Student: The target is a zinc-binding protein from the Terrabacteria group, or possibly one domain of it: MDDRKVYVIPCSGIGKATASVGREATYRVVEDERPGCADTICLGLLTLGDEEAEAKLQEADVITIDGCAKDCARKNVEASGKPPTISHRVHDYLKEHRDLKPETVLDIGEGGRKLADVIAADIAEEIDELRNECGDPCAGEDE

The starting binder is a nanobody, numbered sequentially along its chain: EVQLVESGGGVVQPGGSLRLSCVASRIKHGLDNMAWYRQTPGNQRDWLATIRDDGEQFYADSVKGRFTVSRDNAKNTVYLQMNSLRPEDTALYYCRDDKHIYWGQGTLVTVSS

Folding the sequences together gives this model.
């Protein structure tokens, strides 16, 4: 029960294309790479102190993706009482993939989509490691 | 890839103290946020403490006031000072960089009479 989902939480930034990349990567993981194993949660619920949202995070592994150095997703998870298990910044991936630069906040372009795919693949492997440690591999992978 | 080596574990009586060390190697840009966990057989790893690169510290309720996390960035080392140890603190202790999912071999702490 408490290990069935890994929560992937992107920042809510609307002014940077890197924040849009983080959200795209989140959707790739939750919808495509590890459906049934990974989920996301509205960052605004954590800001509001929503009891159900906070309870889910206390019992689960959490991976955050931030689009800027303000680390809003990481800090909001920390404020709910437990730091994320893994914290990513999109800019760290840009340093390693200079040719995959995102274009705009509304349309991150081919570079941004490929960057999101790289991030999503990394996170999918992290989810596998976390689930294997508990002996509960992702049930939806064979579908 | 970052490599992490925990040390400083041992056998101690209840009420005693230990200081754990976590030395990191193969780092590109210095240590980022670092965390301590512990694990007993048959259970998930429990988060204990985190220290951010700016020095801010976070603690699980079960260890607040007894454990202190600290860092020495020049040595790429994070410490866990454990005071007022109890038998239920007996566990394998791990450190981890919050950017990656790597666990070292851990260092065993045994608190027993």
């Amino acid at each position: 029960m408490d290990d069935r989902k890994v929560y992937v939480i992107p920042c809510s930034g609307i002014g940077k294309a890197t924040a849009s990349v983080g959200r795209e990567a989140t959707y790739r993981v939750v919808e495509d790479e590890r459906p049934g194993c990974a989920d996301t949660i509205c960052l605004g619920l954590l800001t509001l102190g929503d009891e159900e949202a906070e309870a889910k995070l206390q019992e689960a592994d959490v991976i955050t993706i931030d689009g800027c150095a303000k680390d809003c997703a990481r800090k909001n998870v920390e404020a709910s009482g437990k730091p994320p298990t893994i914290s990513h910044r999109v800019h760290d991936y840009l340093k390693e993939h200079r040719d995959l630069k995102p274009e705009t906040v509304l349309d991150i372009g081919e570079g941004g989509r490929k960057l999101a795919d790289v991030i999503a693949a990394d996170i999918a492997e992290e989810i596998d490691e976390l689930r294997n440690e508990c002996g509960d591999p992702c049930a939806g992978e064979d579908e | 890839e970052v490599q992490l080596v925990e040390s400083g574990g041992g056998v101690v009586q209840p009420g005693g103290s230990l200081r754990l060390s976590c030395v990191a190697s193969r780092i590109k840009h210095g240590l980022d946020n670092m965390a301590w966990y512990r694990q007993t057989p048959g259970n998930q790893r429990d988060w204990l403490a985190t220290i951010r690169d700016d020095g801010e510290q976070f603690y699980a309720d079960s260890v607040k006031g007894r454990f202190t996390v600290s860092r020495d960035n020049a040595k790429n080392t994070v410490y866990l000072q454990m005071n007022s140890l109890r038998p239920e603190d007996t566990a394998l202790y791990y450190c981890r960089d919050d950017k990656h999912i790597y666990w070292g071999q851990g260092t065993l702490v045994t608190v027993s009479s």

Where do they meet?

Tutor: The binder's CDR2 and framework Trp47 face target Arg74 and Glu78 on a helix, and Lys82 and Pro83 in a loop. CDR3 runs along target Thr85, Ile86 and Ser87 and reaches a helix bearing Glu126, Glu129 and Leu130. Further along it, target Glu133 and Cys134 meet the binder's framework. All structures and binding verdicts here are computed, not measured.

Student: Each design mutates the parent, the best binder so far. Do Asn33→Arg, Phe58→Tyr and Ile101→Lys leave its affinity intact?

Tutor: No, predicted affinity drops, and the model cannot place the variant reliably. In the parent, Asn33 grazes target Arg74, Phe58 rests on target Glu78 and Pro83, and Ile101 lies against target Ile86, Glu126, Glu129 and Leu130. Arginine might repel Arg74, and lysine might suit the greasy part of that last patch poorly, but the effects cannot be separated.

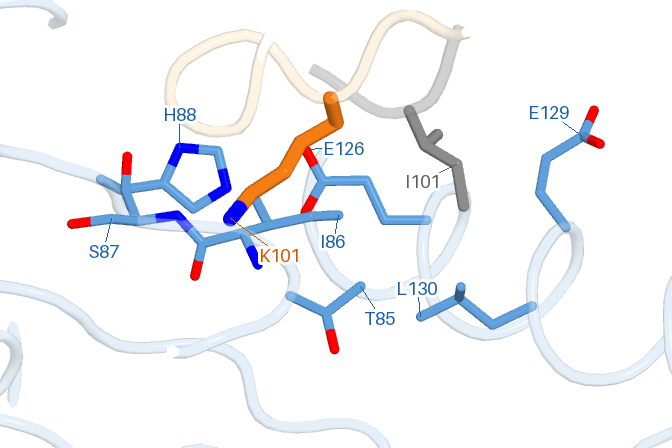
Ile101→Lys laid onto the parent's pose near target Ile86, Glu126, Glu129 and Leu130, with the old side chain gray, the new one orange and target residues blue. Throughout, dashed lines are the polar contacts of just the one model drawn; the text goes by what most predictions agree on, which may be fewer bonds.

Student: Is Asp97→Thr predicted to improve on the parent?

Tutor: Yes, it is a predicted improvement and becomes the parent. Neither side chain at this CDR3 position keeps contact with the target, but binder Lys99 gains a hydrogen bond to the backbone of target Ser87. Removing the charge may help the loop settle.

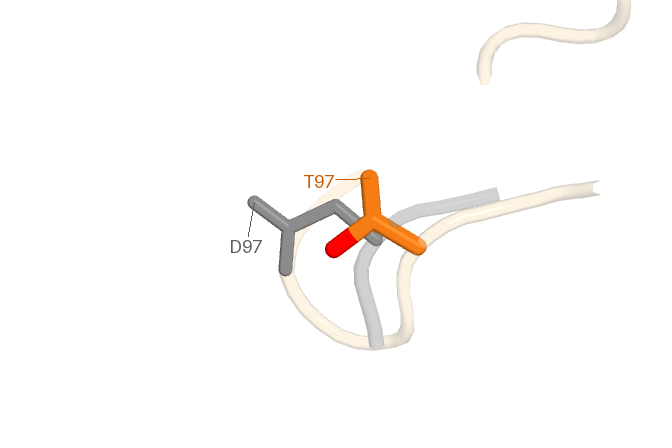
Asp97→Thr, with no target residue close enough to draw.

Student: How would you describe the impact of Arg52→Leu, Tyr59→Asp and Ile101→Asp?

Tutor: Strongly negative, by prediction, with no dependable pose. Leucine cannot keep CDR2 Arg52's salt bridge to target Glu78, and aspartate at 101 would bring negative charge toward target Glu126 and Glu129. Either could matter. Tyr59 has no lasting contact to lose.

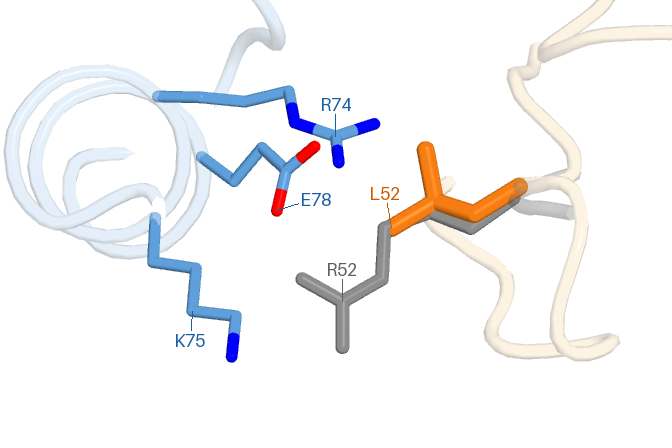
Arg52→Leu laid onto the parent's pose near target Arg74, Lys75 and Glu78.

Student: Is Ile101→Leu a gain-of-affinity mutation?

Tutor: Yes, predicted affinity improves, and it is carried forward. Leucine keeps target Ile86, Glu126 and Leu130 but leaves Glu129, while binder Trp103 stops packing against target Glu133. Those losses do not explain a gain; perhaps leucine's branching simply fits better.

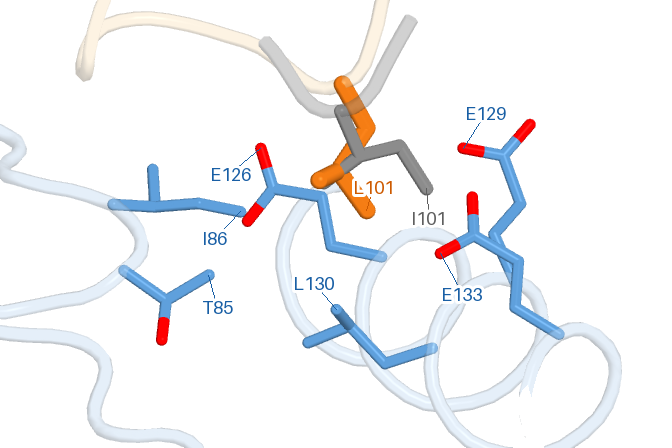
Ile101→Leu beside target Ile86, Glu126, Glu129 and Leu130.

Student: What happens to binding with Asn33→Tyr, Arg52→Phe and Arg96→Lys?

Tutor: It is predicted to get much weaker, and the pose is uncertain. In this parent, CDR1 Asn33 hydrogen-bonds to target Arg74, Arg52 pairs with target Glu78, and CDR3 Arg96 lies on target Thr85 and bonds to its backbone. The rings may crowd the site, and lysine may not reproduce arginine's hydrogen bonding.

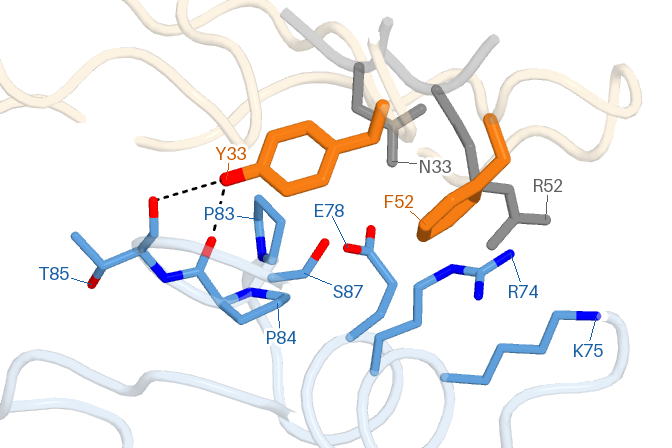
Asn33→Tyr and Arg52→Phe near target Arg74, Glu78 and Pro83.

Student: Does affinity survive Gly30→Ser, Arg52→Leu and Asp98→Asn?

Tutor: No, computed affinity falls. Position 30 stays off the target, and Asn98 keeps the backbone-to-backbone hydrogen bond with target Ser87. Leu52 touches target Glu78 without the salt bridge, a plausible cost, though binder Phe58 gains contact with target Gly81.

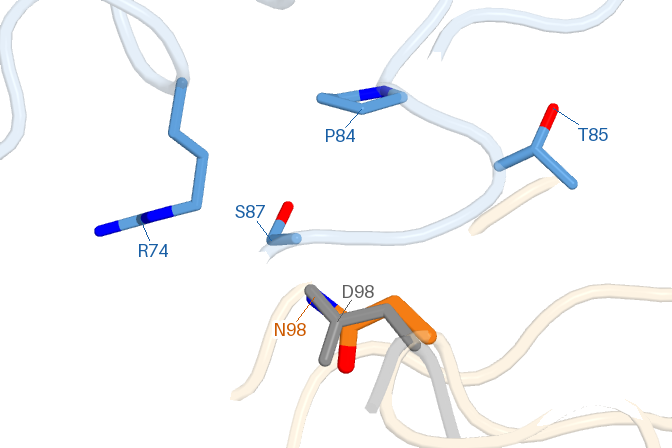
Asp98→Asn beside target Thr85 and Ser87.

Student: Do Arg96→Phe, Lys99→Thr and Leu101→Ile improve on the parent?

Tutor: No, they are a predicted step backward. Phe96 covers target Thr85 and Ile86 but cannot make arginine's hydrogen bond. Thr99 only brushes the target, losing the bond to Ser87's backbone. Binder Asn33 and Trp103 lose their hydrogen bonds too. Ile101 regains target Glu129, but this reverses an earlier favorable mutation.

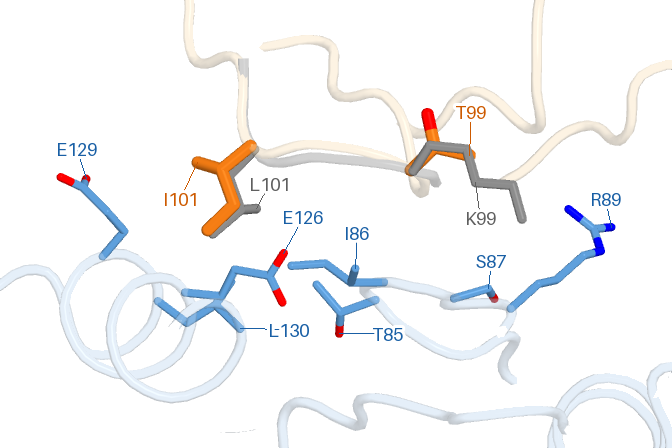
Leu101→Ile and Lys99→Thr near target Ile86, Ser87, Glu129 and Leu130.

Student: What is the impact of Thr50→Glu, Asp98→Pro and Leu101→Phe?

Tutor: Very negative, the model suggests, and it finds no convincing pose. Glutamate would put charge where CDR2 Thr50 meets nonpolar target Pro83. Proline lacks a backbone NH and could disturb the pairing with target Ser87. Phenylalanine may be too bulky beside target Ile86 and Leu130.

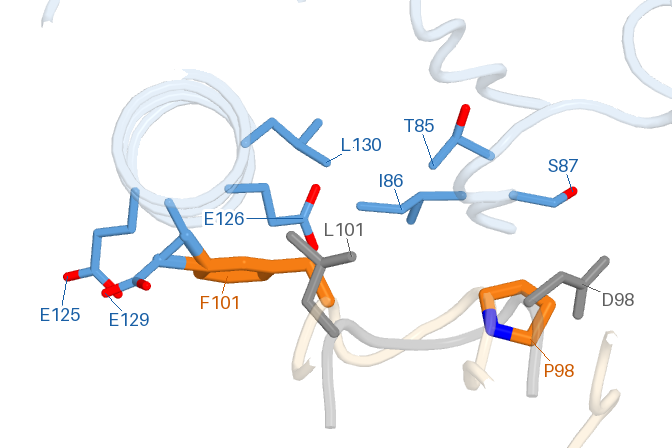
Leu101→Phe and Asp98→Pro near target Ile86, Ser87 and Leu130.

Student: Does Arg52→Ile alone gain affinity?

Tutor: No, it sharply reduces predicted affinity. Isoleucine still touches target Glu78, but the salt bridge goes, as does binder Asn33's bond to target Arg74. In this parent, those losses apparently outweigh both removing a positive charge near Arg74 and Leu101's new contact with target Glu129.

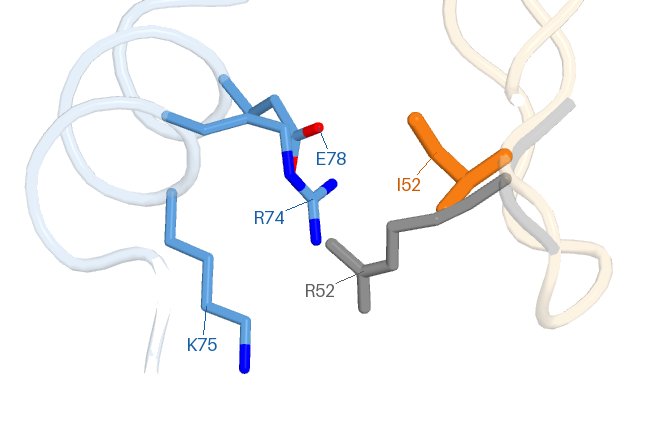
Arg52→Ile beside target Arg74, Lys75 and Glu78.

Student: What happens if we go with Arg52→Asp, Arg96→Tyr and Asp98→Trp?

Tutor: Modelled binding weakens greatly, with no trustworthy placement. Aspartate would face target Glu78 with a like charge. The large rings replace residues that bond to the backbone of target Thr85 and Ser87, and may not fit there.

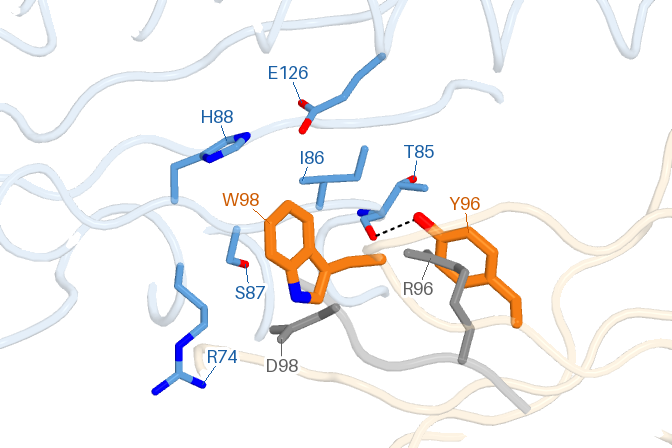
Asp98→Trp and Arg96→Tyr near target Thr85, Ile86 and Ser87.

Student: Does His29→Val leave affinity intact?

Tutor: No, predicted affinity drops steeply. Neither residue at this CDR1 position holds on to the target, yet binder Asn33 loses its bond to target Arg74, and Phe58 leaves target Pro83. A change in loop shape is possible, but the position's own contacts offer no explanation.

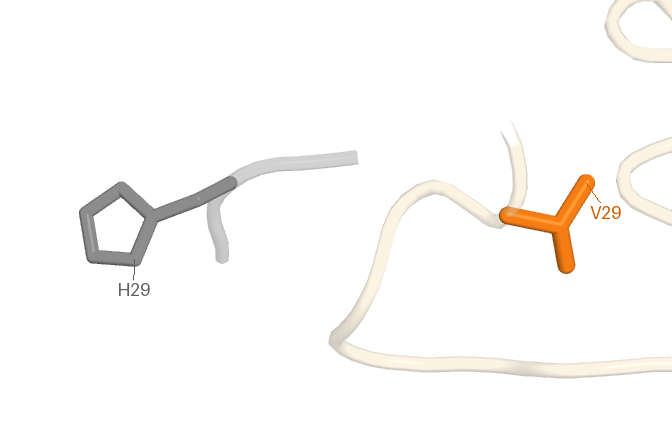
His29→Val, with the parent laid onto the new pose and no target residue close enough to draw.

Student: Are Asn33→Leu, Arg52→Ile and Leu101→Glu an improvement?

Tutor: No, a large step backward in the prediction, and the binder shifts. Leu33 trades the bond to target Arg74 for contact with Pro83 and Pro84, and Ile52 meets target Glu78 without a salt bridge. Glu101 loses leucine's contacts, perhaps repelled by the target's glutamates. Binder Arg96 also leaves target Thr85, and Gln44 leaves target Cys134.

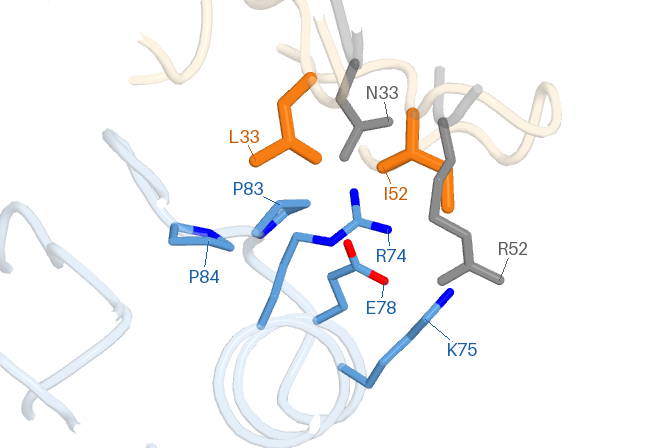
Asn33→Leu and Arg52→Ile near target Arg74, Glu78, Pro83 and Pro84.

Student: How would you describe the effect of Phe58→Tyr, Asp98→Tyr and Lys99→Ser?

Tutor: Most likely very negative for predicted binding, with the pose unresolved. Tyr58 adds a hydroxyl where phenylalanine rests on target Glu78 and Pro83. The other mutations alter the residues that bond to target Ser87's backbone, so that pairing may suffer.

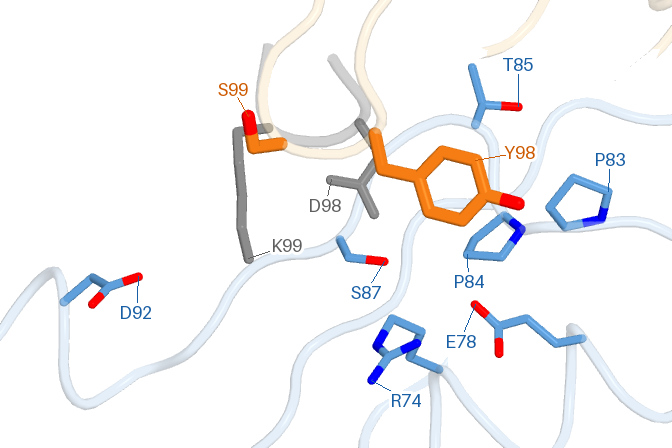
Asp98→Tyr and Lys99→Ser near target Thr85, Ser87 and Asp92.

Student: Is Asp54→Thr a gain-of-affinity mutation?

Tutor: No, predicted affinity is about unchanged, so the parent stays. This CDR2 position has no steady contact either way. Binder Leu101 picks up target Glu129, while Asn33 and Gln44 lose hydrogen bonds to target Arg74 and Arg4. Losing Asn33's bond is thus not always costly.

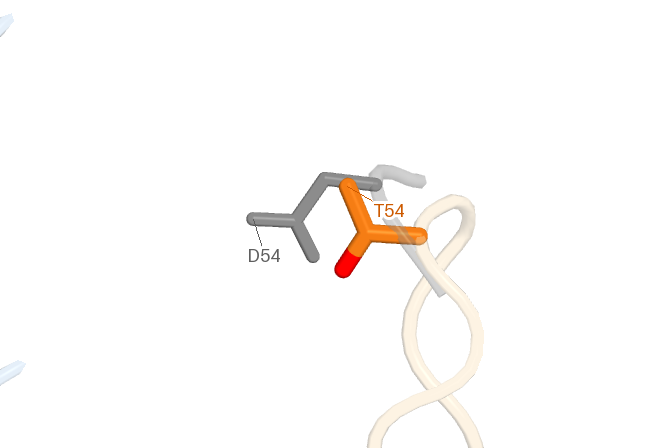
Asp54→Thr, with no target residue close enough to draw.

Student: What happens to binding with His29→Val, Arg52→Ile and His100→Tyr?

Tutor: It is predicted to improve, and all three enter the parent. Val29 stays off the target, Ile52 rests on target Glu78 in place of the salt bridge, and CDR3 Tyr100 grazes target Ile86, which Leu101 leaves. Binder Asp53 gains a salt bridge with target Arg74, Phe58 reaches target Gly81, and Asp98 adds a hydrogen bond to target Ser87.

Val29 and Ile52 each fare badly alone, so context matters. The new polar contacts may repay the lost salt bridge, but Tyr100 never appears alone and cannot take sole credit.

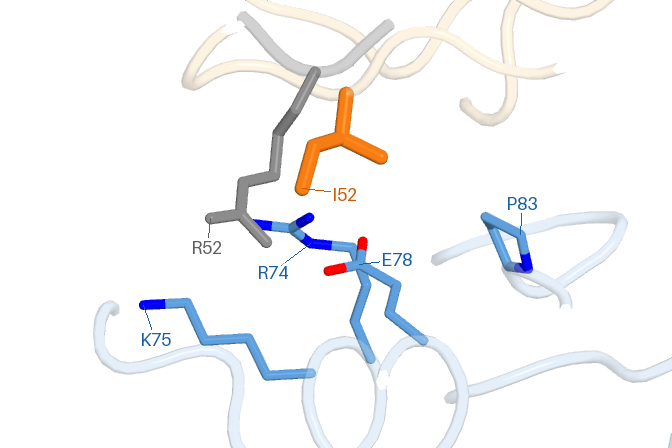
Arg52→Ile beside target Arg74, Glu78 and Pro83.

Student: Does Asp32→Ser leave affinity intact?

Tutor: Yes, predicted affinity is essentially the same, and the parent is retained. Neither side chain at this CDR1 position engages the target. Binder Ile52 gains target Pro83 and Leu101 regains target Ile86, without evident benefit.

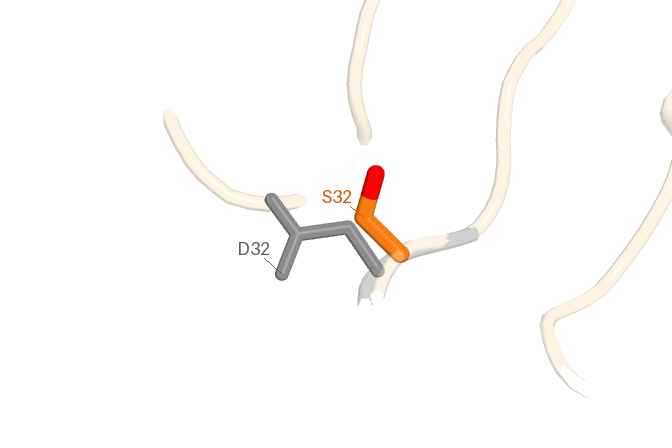
Asp32→Ser, with no target residue close enough to draw.

Student: Is Ile52→Leu predicted to improve on the parent?

Tutor: No, it is a large predicted setback. Leucine keeps target Glu78 and adds Pro83, but binder Asp98 loses its added bond to target Ser87. The different branching may nudge the binder out of register, though the contacts hardly explain so large a drop.

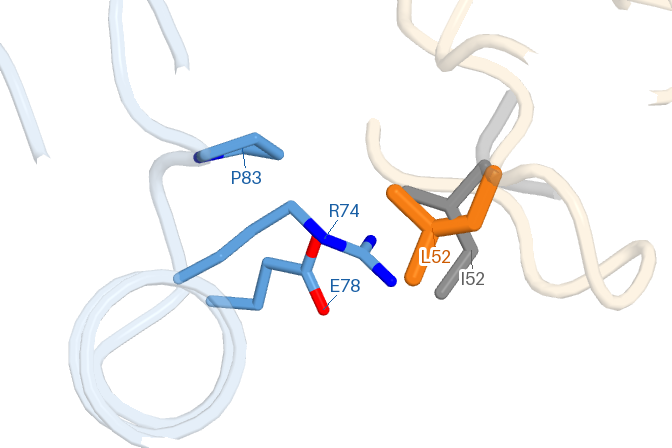
Ile52→Leu beside target Arg74, Glu78 and Pro83.

Student: Which design is best overall?

Tutor: The one carrying His29→Val, Arg52→Ile, Asp97→Thr, His100→Tyr and Ile101→Leu. It is predicted to bind far better than the start, with moderate confidence in the interface: EVQLVESGGGVVQPGGSLRLSCVASRIKVGLDNMAWYRQTPGNQRDWLATIIDDGEQFYADSVKGRFTVSRDNAKNTVYLQMNSLRPEDTALYYCRTDKYLYWGQGTLVTVSS

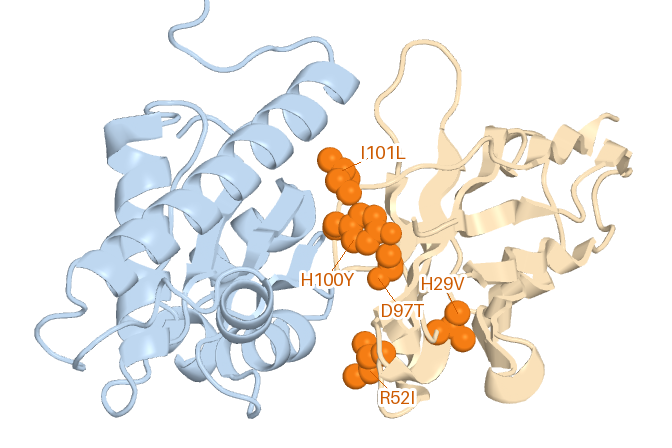
The final complex, with the target pale blue, the binder pale orange and side chains that differ from the start as orange spheres.

Student: So what does this target want from a binder?

Tutor: The predictions favor a CDR3 that hydrogen-bonds along the target's backbone, with Arg96 at Thr85 and Asp98 at Ser87, supported indirectly by Thr97. At binder position 101 they favor leucine over isoleucine, against target Leu130 and its neighbors.

Target Arg74 and Glu78 suit polar partners: either binder Arg52 pairing with Glu78, or Asp53 pairing with Arg74 while Asn33 bonds to both. Ile52 is favored only in the company of Val29 and Tyr100, and leucine is no substitute. The best design also keeps Trp47, Thr50 and Phe58 around target Pro83, and Arg45 and Trp103 at target Glu133.

The predictions discourage charge at 101, rings at 96, and proline or bulky residues at 98, though all of these appear only in combinations. Even mutations away from the interface, as at 29, need judging in the parent that will carry them.